# Antibody Fv variants against a Lachnospiraceae FUR family transcriptional regulator

Target, a FUR family transcriptional regulator from Lachnospiraceae: MSSEQVIDRLKDNGCRITKQRRLIVDVIMGNDHSSCKDIYYQVMAKDKTVGMATVYRMIRVLEDIGVVNRIDMIEINNE

Starting Fv, with each chain numbered sequentially: VH: QVQLVQSGAEVKKPGASVKVSCKAFGYTFTDYFTHWVRQAPGQGLEWVGWIDTEFGETNYAQKFQGRVTMTRDTSISTAYMELSRLRSDDTAVYYCARQDEDGNNIYIWGQGTMVTVSS VL: DIQMTQSPSSVSASVGDRVTIACRASESILFNVNWYQQRPGKAPQLLIYAADILASGVPSRFSGSGSGTDFTLTINSLQPEDFATYYCQQQFDLELTFGGGTKLEIK

Backbone model:
Amino acid sequence: MSSEQVIDRLKDNGCRITKQRRLIVDVIMGNDHSSCKDIYYQVMAKDKTVGMATVYRMIRVLEDIGVVNRIDMIEINNE
Amino acid sequence: QVQLVQSGAEVKKPGASVKVSCKAFGYTFTDYFTHWVRQAPGQGLEWVGWIDTEFGETNYAQKFQGRVTMTRDTSISTAYMELSRLRSDDTAVYYCARQDEDGNNIYIWGQGTMVTVSS
Amino acid sequence: DIQMTQSPSSVSASVGDRVTIACRASESILFNVNWYQQRPGKAPQLLIYAADILASGVPSRFSGSGSGTDFTLTINSLQPEDFATYYCQQQFDLELTFGGGTKLEIK
């Protein structure tokens, strides 16, 4: 699933899409089997204004709509 | 205008509970976490926890774990903090606060609610 | 949790002075420091976020700097309204913590 497809699914589920949320989605989709903290460090390297809570909330939203699974790391659902 | 309006001052005895409300105006309540921060008289700021207002998930400072419960009612854009088994050192002003739009920073603060615990 | 240590705990200064307040984190928090101003009897107000970015409406005499563990807030040319208490705060961890505060008093 591409980042663009993920963004479209988020919009279809009523989520407002911000510059920061797009960045977080791009990082997550490029980093299968990464920890939440690893995702956060990569996001913050590109936008230092993003906090851990924003990343945590986006991961939770993606989990709720079936894009990712949380085990001890983020696993991208390709179904 | 973005604004948070809190319930009025409370006087409680040790061992009681208090529930403070925080009503949001001028923004979509579920888009932002709501934080609770307290300040004892003459003391510094102390973070109590946050609630994800959309999903109801909470995160509490370790110090308050087991005594604090944060809830919300999305139909009236209102967050709540309940602190149980009150003791005199819980006497403080309790603030609710919202993150800013772009940075997850605590930006908009309520006016504060004084909670006095005295025997 | 991440401890934030502010120094000094209080400072006495005159209108027109330059004041610098320090904040040290117990571990690296990159740029995840906010600064707040609290006037007596008022709620705190966000002053600086991401270590060095001024919040909307904050005068340019305020600046922040630092990264990692050591951060500073600088107020150039103090004004009467700047006599307040200042707090640093980290948001690197999910459990947020504030520094102990620095009370800025008129000399």

All structures and binding effects here are computational predictions, not experimental measurements.

## Heavy Phe33Tyr + Asn104Phe

Heavy Phe33Tyr + Asn104Phe appears to impair predicted binding. In the starting design, heavy Phe33 rests against target Ala53 and Arg57, while heavy Asn104 lies over target Gly51 and hydrogen-bonds to target Thr54. The variant cannot be placed reliably on the target. A phenyl ring at 104 cannot form that side-chain hydrogen bond and may crowd the site, but either change could be responsible.

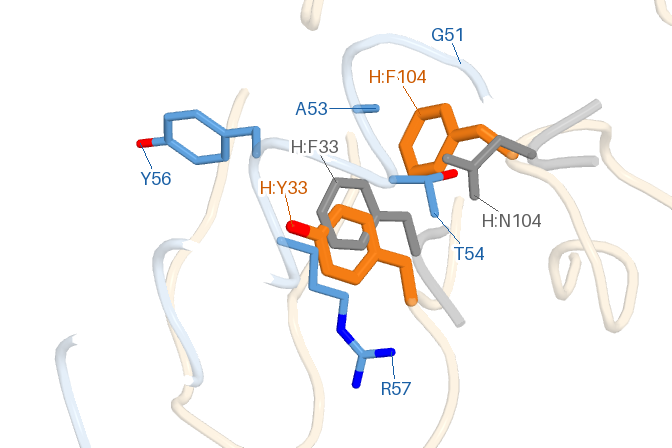
Heavy Phe33Tyr + Asn104Phe, with old side chains in gray, new ones in orange, and target Gly51, Ala53, Thr54 and Arg57 in blue. Here and below, any dashes link polar atoms that lie close in one sampled model; a bond that most other predictions lack is treated as absent in the text.

## Heavy Phe55Gln + Gly103His

With heavy Phe55Gln + Gly103His in place, predicted binding stays about level, and the starting design stands. Heavy Phe55 covers target Arg60 and Val61, whereas glutamine only grazes the surface. Heavy His103 reaches target Gln20 and Thr49, which glycine hardly contacts, and hydrogen-bonds to the threonine. A gain at 103 may be offsetting a loss at 55.

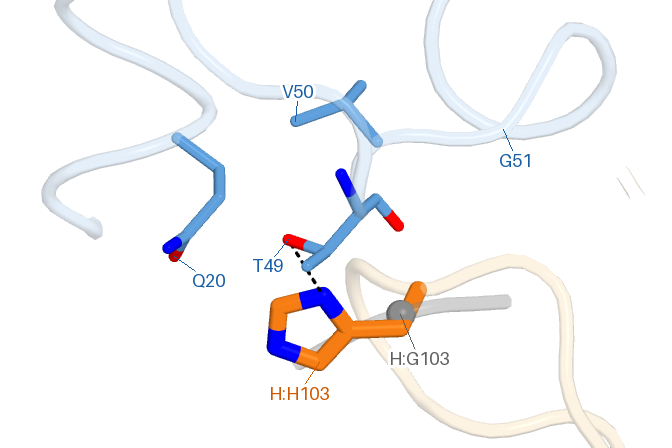
Heavy Gly103His with target Gln20, Thr49, Val50 and Gly51.

## Heavy Phe55His + light Ala50Trp

As a result of heavy Phe55His + light Ala50Trp, predicted affinity decreases. Histidine offers a smaller, more polar ring to target Arg60 and Val61. Light Ala50 already sits against target Lys48 and Thr49, so tryptophan may not fit there. No dependable complex emerges to support either explanation.

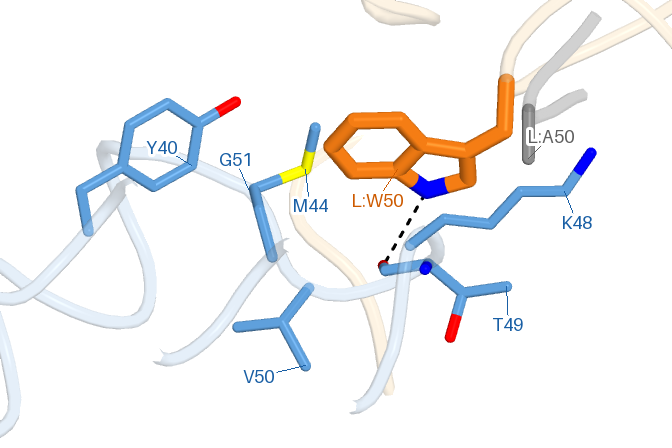
Light Ala50Trp with target Tyr40, Met44, Lys48 and Thr49.

## Heavy Asp102Thr

The model suggests that heavy Asp102Thr leaves affinity about where it was, so aspartate stays. Heavy Asp102 hydrogen-bonds through its backbone to target Gln20. Threonine instead bonds to target Thr49, Gly51 and Thr54, largely through backbone atoms, while light Leu94 loses contact with target Met52. The heavy CDR3 loop seems to trade one arrangement for a comparable one.

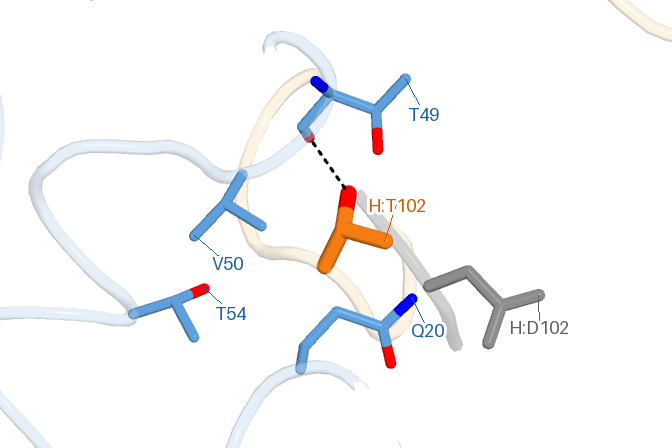
Heavy Asp102Thr with target Gln20, Thr49, Val50 and Thr54.

## Heavy Phe55Lys + light Phe92Trp

Calculations indicate that heavy Phe55Lys + light Phe92Trp disfavors complex formation. Lysine puts a positive charge where the phenyl ring meets target Arg60, and tryptophan enlarges a ring nestled among target Lys37, Tyr40 and Tyr41. Repulsion and crowding are both plausible, but the variant's position on the target is too uncertain to tell.

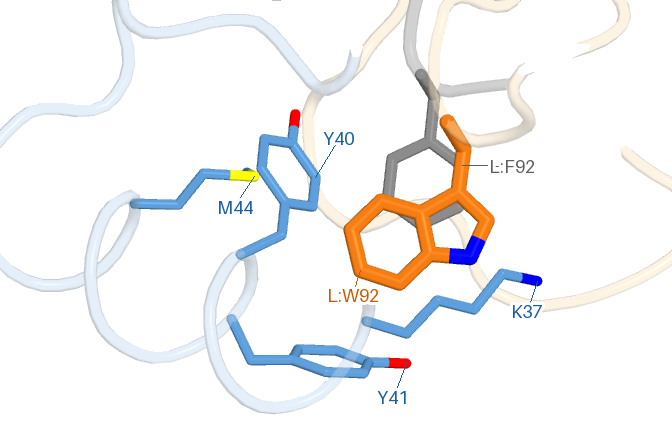
Light Phe92Trp with target Lys37, Tyr40, Tyr41 and Met44.

## Heavy Gly103His + light Leu30Tyr

Judged against the best design so far, heavy Gly103His + light Leu30Tyr confers greatly improved predicted binding, and both changes are carried forward. Heavy His103 settles against target Thr49, which glycine only brushes, and neighboring heavy Asp102 gains a hydrogen bond to target Thr18. Light Tyr30 meets target Tyr41 and Met44 as leucine does, but with a broader, aromatic face.

Unlike the earlier histidine variant, this one retains heavy Phe55, which now also reaches target Asp64. Better filling of the interface may explain the gain, though neither change is tested alone.

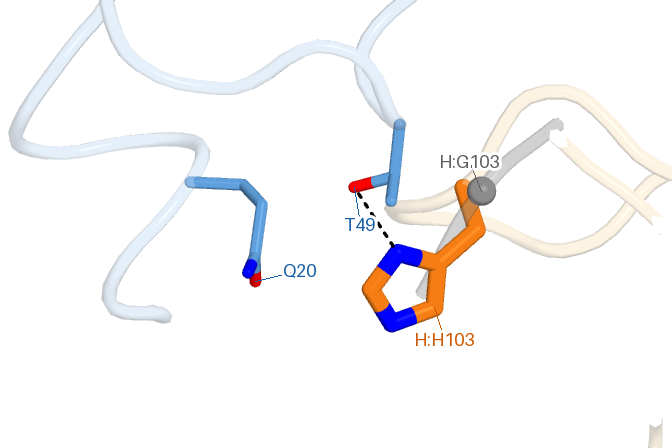
Heavy Gly103His with target Gln20 and Thr49.

## Heavy Asn104Gly

Heavy Asn104Gly appears to improve predicted binding and is kept. In the best design so far, the asparagine contacts target Gly51 and shares a backbone hydrogen bond with target Thr49. The glycine backbone bonds to target Thr54 instead, as does that of heavy Asp102, and heavy His103 gains a bond to the backbone of target Thr49. Glycine's small size and flexibility probably let the loop seat better, outweighing losses that include the salt bridge from heavy Asp102 to target Arg21.

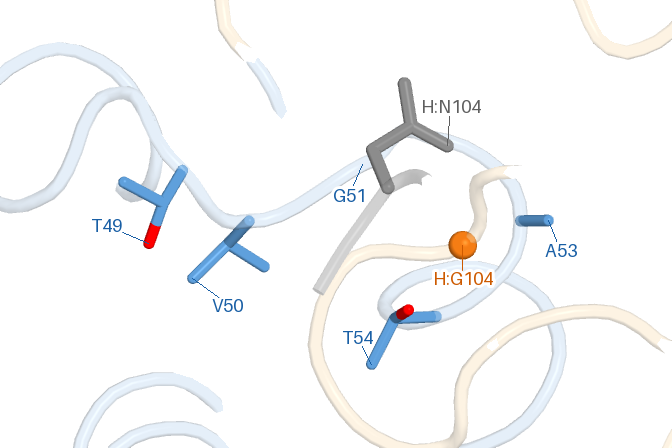
Heavy Asn104Gly with target Thr49, Gly51, Ala53 and Thr54.

## Light Phe31Lys + Leu94Val

With light Phe31Lys + Leu94Val in place, predicted binding falls sharply. Light Phe31 lies along target Lys48, where another lysine would bring like charges together. Light Leu94 spans target Met52, Ala53 and Tyr56, which the shorter valine may not reach. The variant yields no trustworthy bound structure, so both explanations remain inferences.

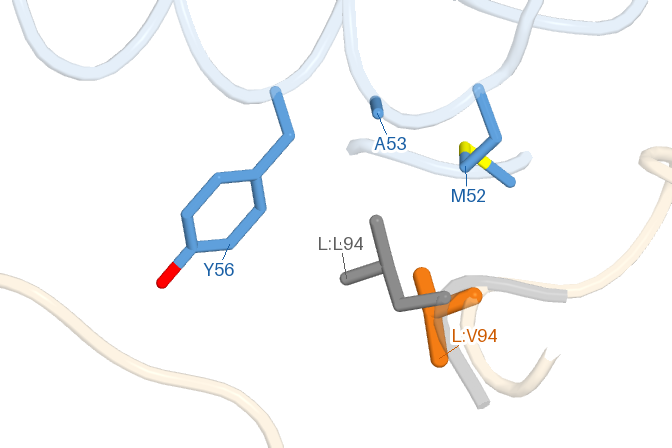
Light Leu94Val with target Met52, Ala53 and Tyr56.

## Heavy Tyr32Trp + Asp52Glu

As a result of heavy Tyr32Trp + Asp52Glu, computed affinity decreases. Heavy Tyr32 skims target Arg16, while tryptophan finds no lasting partner. Heavy Glu52 preserves aspartate's salt bridge to target Arg57, but other contacts disappear, including heavy Trp50 with target Tyr56 and heavy Asp102 with target Thr54. One or both larger side chains may displace the surrounding loops.

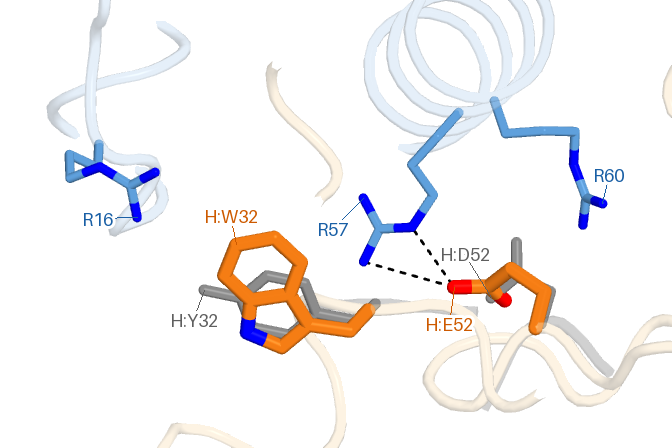
Heavy Tyr32Trp + Asp52Glu with target Arg16, Arg57 and Arg60.

## Heavy Asp100Leu + light Tyr30Val

The model suggests that heavy Asp100Leu + light Tyr30Val leaves affinity roughly unchanged, and neither change is kept. Heavy Asp100 is only marginally in touch with target Thr54, and leucine makes no consistent contact. Light Val30 holds target Met44 but gives up target Tyr41. New packing by light Phe31, Asn32 and Ile53 may compensate for this and for lost heavy CDR3 contacts.

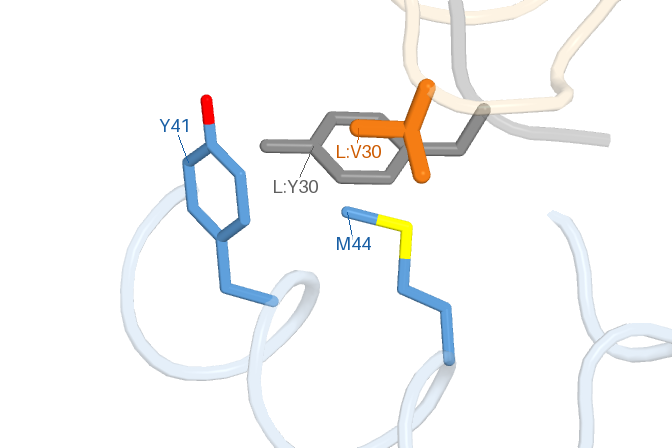
Light Tyr30Val with target Tyr41 and Met44.

## Heavy Phe33Tyr + light Ile53Met

Calculations indicate that heavy Phe33Tyr + light Ile53Met disfavors complex formation. Heavy Tyr33 keeps phenylalanine's contacts with target Ala53 and Arg57 but loses target Tyr56, as do heavy Trp50 and Glu57. Light position 53 is peripheral with either residue. Both trials containing heavy Phe33Tyr fare worse, suggesting that the added hydroxyl fits poorly, although neither isolates it.

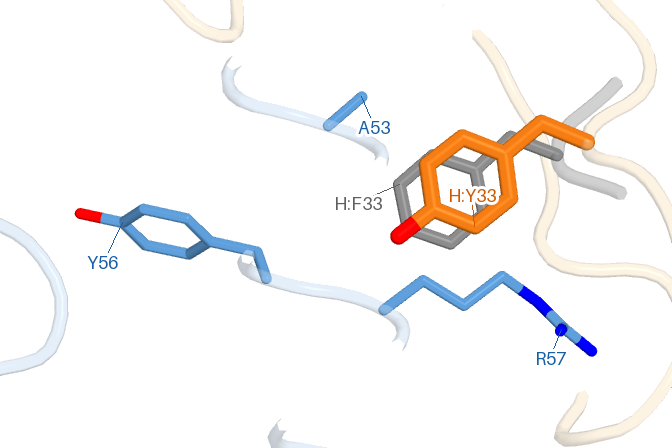
Heavy Phe33Tyr with target Ala53, Tyr56 and Arg57.

## Light Phe92Glu

Judged against the best design so far, light Phe92Glu confers no clear change in predicted binding, and phenylalanine stays. The ring lies against target Lys37, Tyr40, Tyr41 and Met44. Glutamate replaces that packing with a salt bridge to the lysine and hydrogen bonds to the tyrosines, apparently an even exchange on a patch with both polar and nonpolar groups.

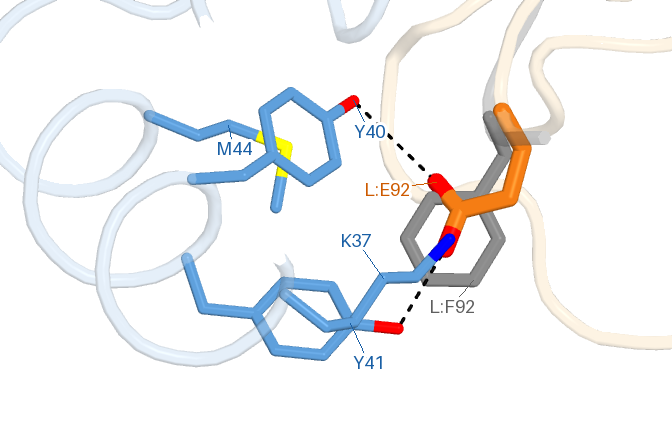
Light Phe92Glu with target Lys37, Tyr40, Tyr41 and Met44.

## Heavy Tyr32Arg + Glu57Asp

Heavy Tyr32Arg + Glu57Asp appears to improve predicted binding, and both changes are carried forward. Heavy Glu57 engages target Tyr56, whereas the shorter aspartate forms a salt bridge with target Arg60. Heavy position 32 swaps a glancing contact with target Arg16 for one with target Arg57. Elsewhere, heavy Asp102 regains its salt bridge to target Arg21. Better charge pairing is a plausible cause, but the two changes cannot be credited separately.

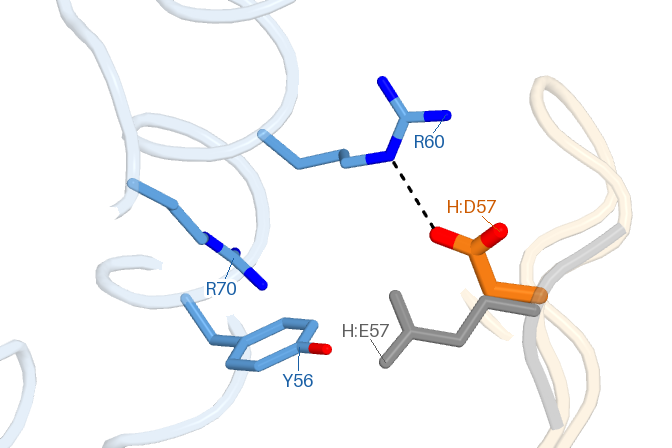
Heavy Glu57Asp with target Tyr56, Arg60 and Arg70.

## Heavy Asp31Glu + light Phe92Tyr

With heavy Asp31Glu + light Phe92Tyr in place, predicted binding stays about level, and the pair is not kept. Heavy Glu31 retains the backbone hydrogen bond to target Arg57 and adds a salt bridge to target Arg21. Light Tyr92 preserves the ring's packing and bonds to target Tyr41, but loses the backbone bond to target Lys37. The new polar contacts may only repay such losses and the cost of shedding water.

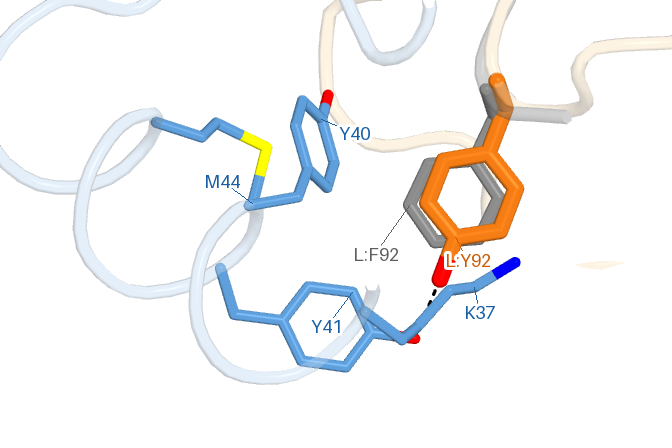
Light Phe92Tyr with target Lys37, Tyr40, Tyr41 and Met44.

## Light Asp93Ile

After light Asp93Ile, predicted affinity roughly holds, and aspartate stays. Light Asp93 forms a salt bridge with target Lys37, while isoleucine merely grazes target Met52. That salt bridge therefore seems to contribute little on balance.

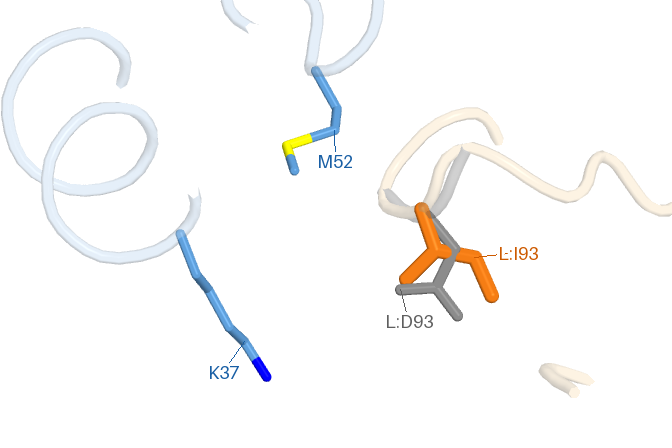
Light Asp93Ile with target Lys37 and Met52.

## The resulting design and what the target favors

The best design overall carries heavy Tyr32Arg + Glu57Asp + Gly103His + Asn104Gly and light Leu30Tyr. It is predicted to bind far better than the start, with a confidently modelled interface.

Final Fv: VH: QVQLVQSGAEVKKPGASVKVSCKAFGYTFTDRFTHWVRQAPGQGLEWVGWIDTEFGDTNYAQKFQGRVTMTRDTSISTAYMELSRLRSDDTAVYYCARQDEDHGNIYIWGQGTMVTVSS VL: DIQMTQSPSSVSASVGDRVTIACRASESIYFNVNWYQQRPGKAPQLLIYAADILASGVPSRFSGSGSGTDFTLTINSLQPEDFATYYCQQQFDLELTFGGGTKLEIK

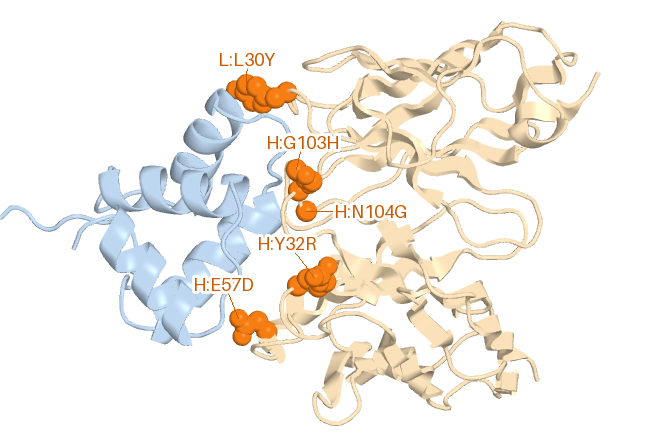
The whole final complex, with the target in pale blue, the binder in pale orange and side chains that differ from the start as orange spheres.

The predictions favor acidic heavy-chain residues facing the target's arginines: Asp52 and Glu54 at target Arg57, Asp57 at target Arg60, Glu101 at target Arg16 and Asp102 at target Arg21. They also favor phenylalanine at heavy 33 and 55, along the target helix spanning Ala53 to Asp64. Near target Thr49, Gly51 and Thr54, the preferred pairing is heavy His103, which packs and hydrogen-bonds, with a flexible Gly104, the only gain traced to a single change.

On the light chain, the favored design sets nonpolar Phe31 and small Ala50 against target Lys48, with light Asp52 pairing its charge, and Leu94 against target Met52, Ala53 and Tyr56. Other light positions look more permissive: 30 accepts tyrosine or valine in the combinations tried, 92 an aromatic ring or glutamate, and 93 aspartate or isoleucine.

On evidence from paired changes only, the predictions argue against lysine at heavy 55 or light 31, opposite basic target residues. With the same caveat, they discourage a hydroxyl at heavy 33, a longer acid at heavy 52, a shorter side chain at light 94, and bulkier rings at heavy 104, light 50 or light 92.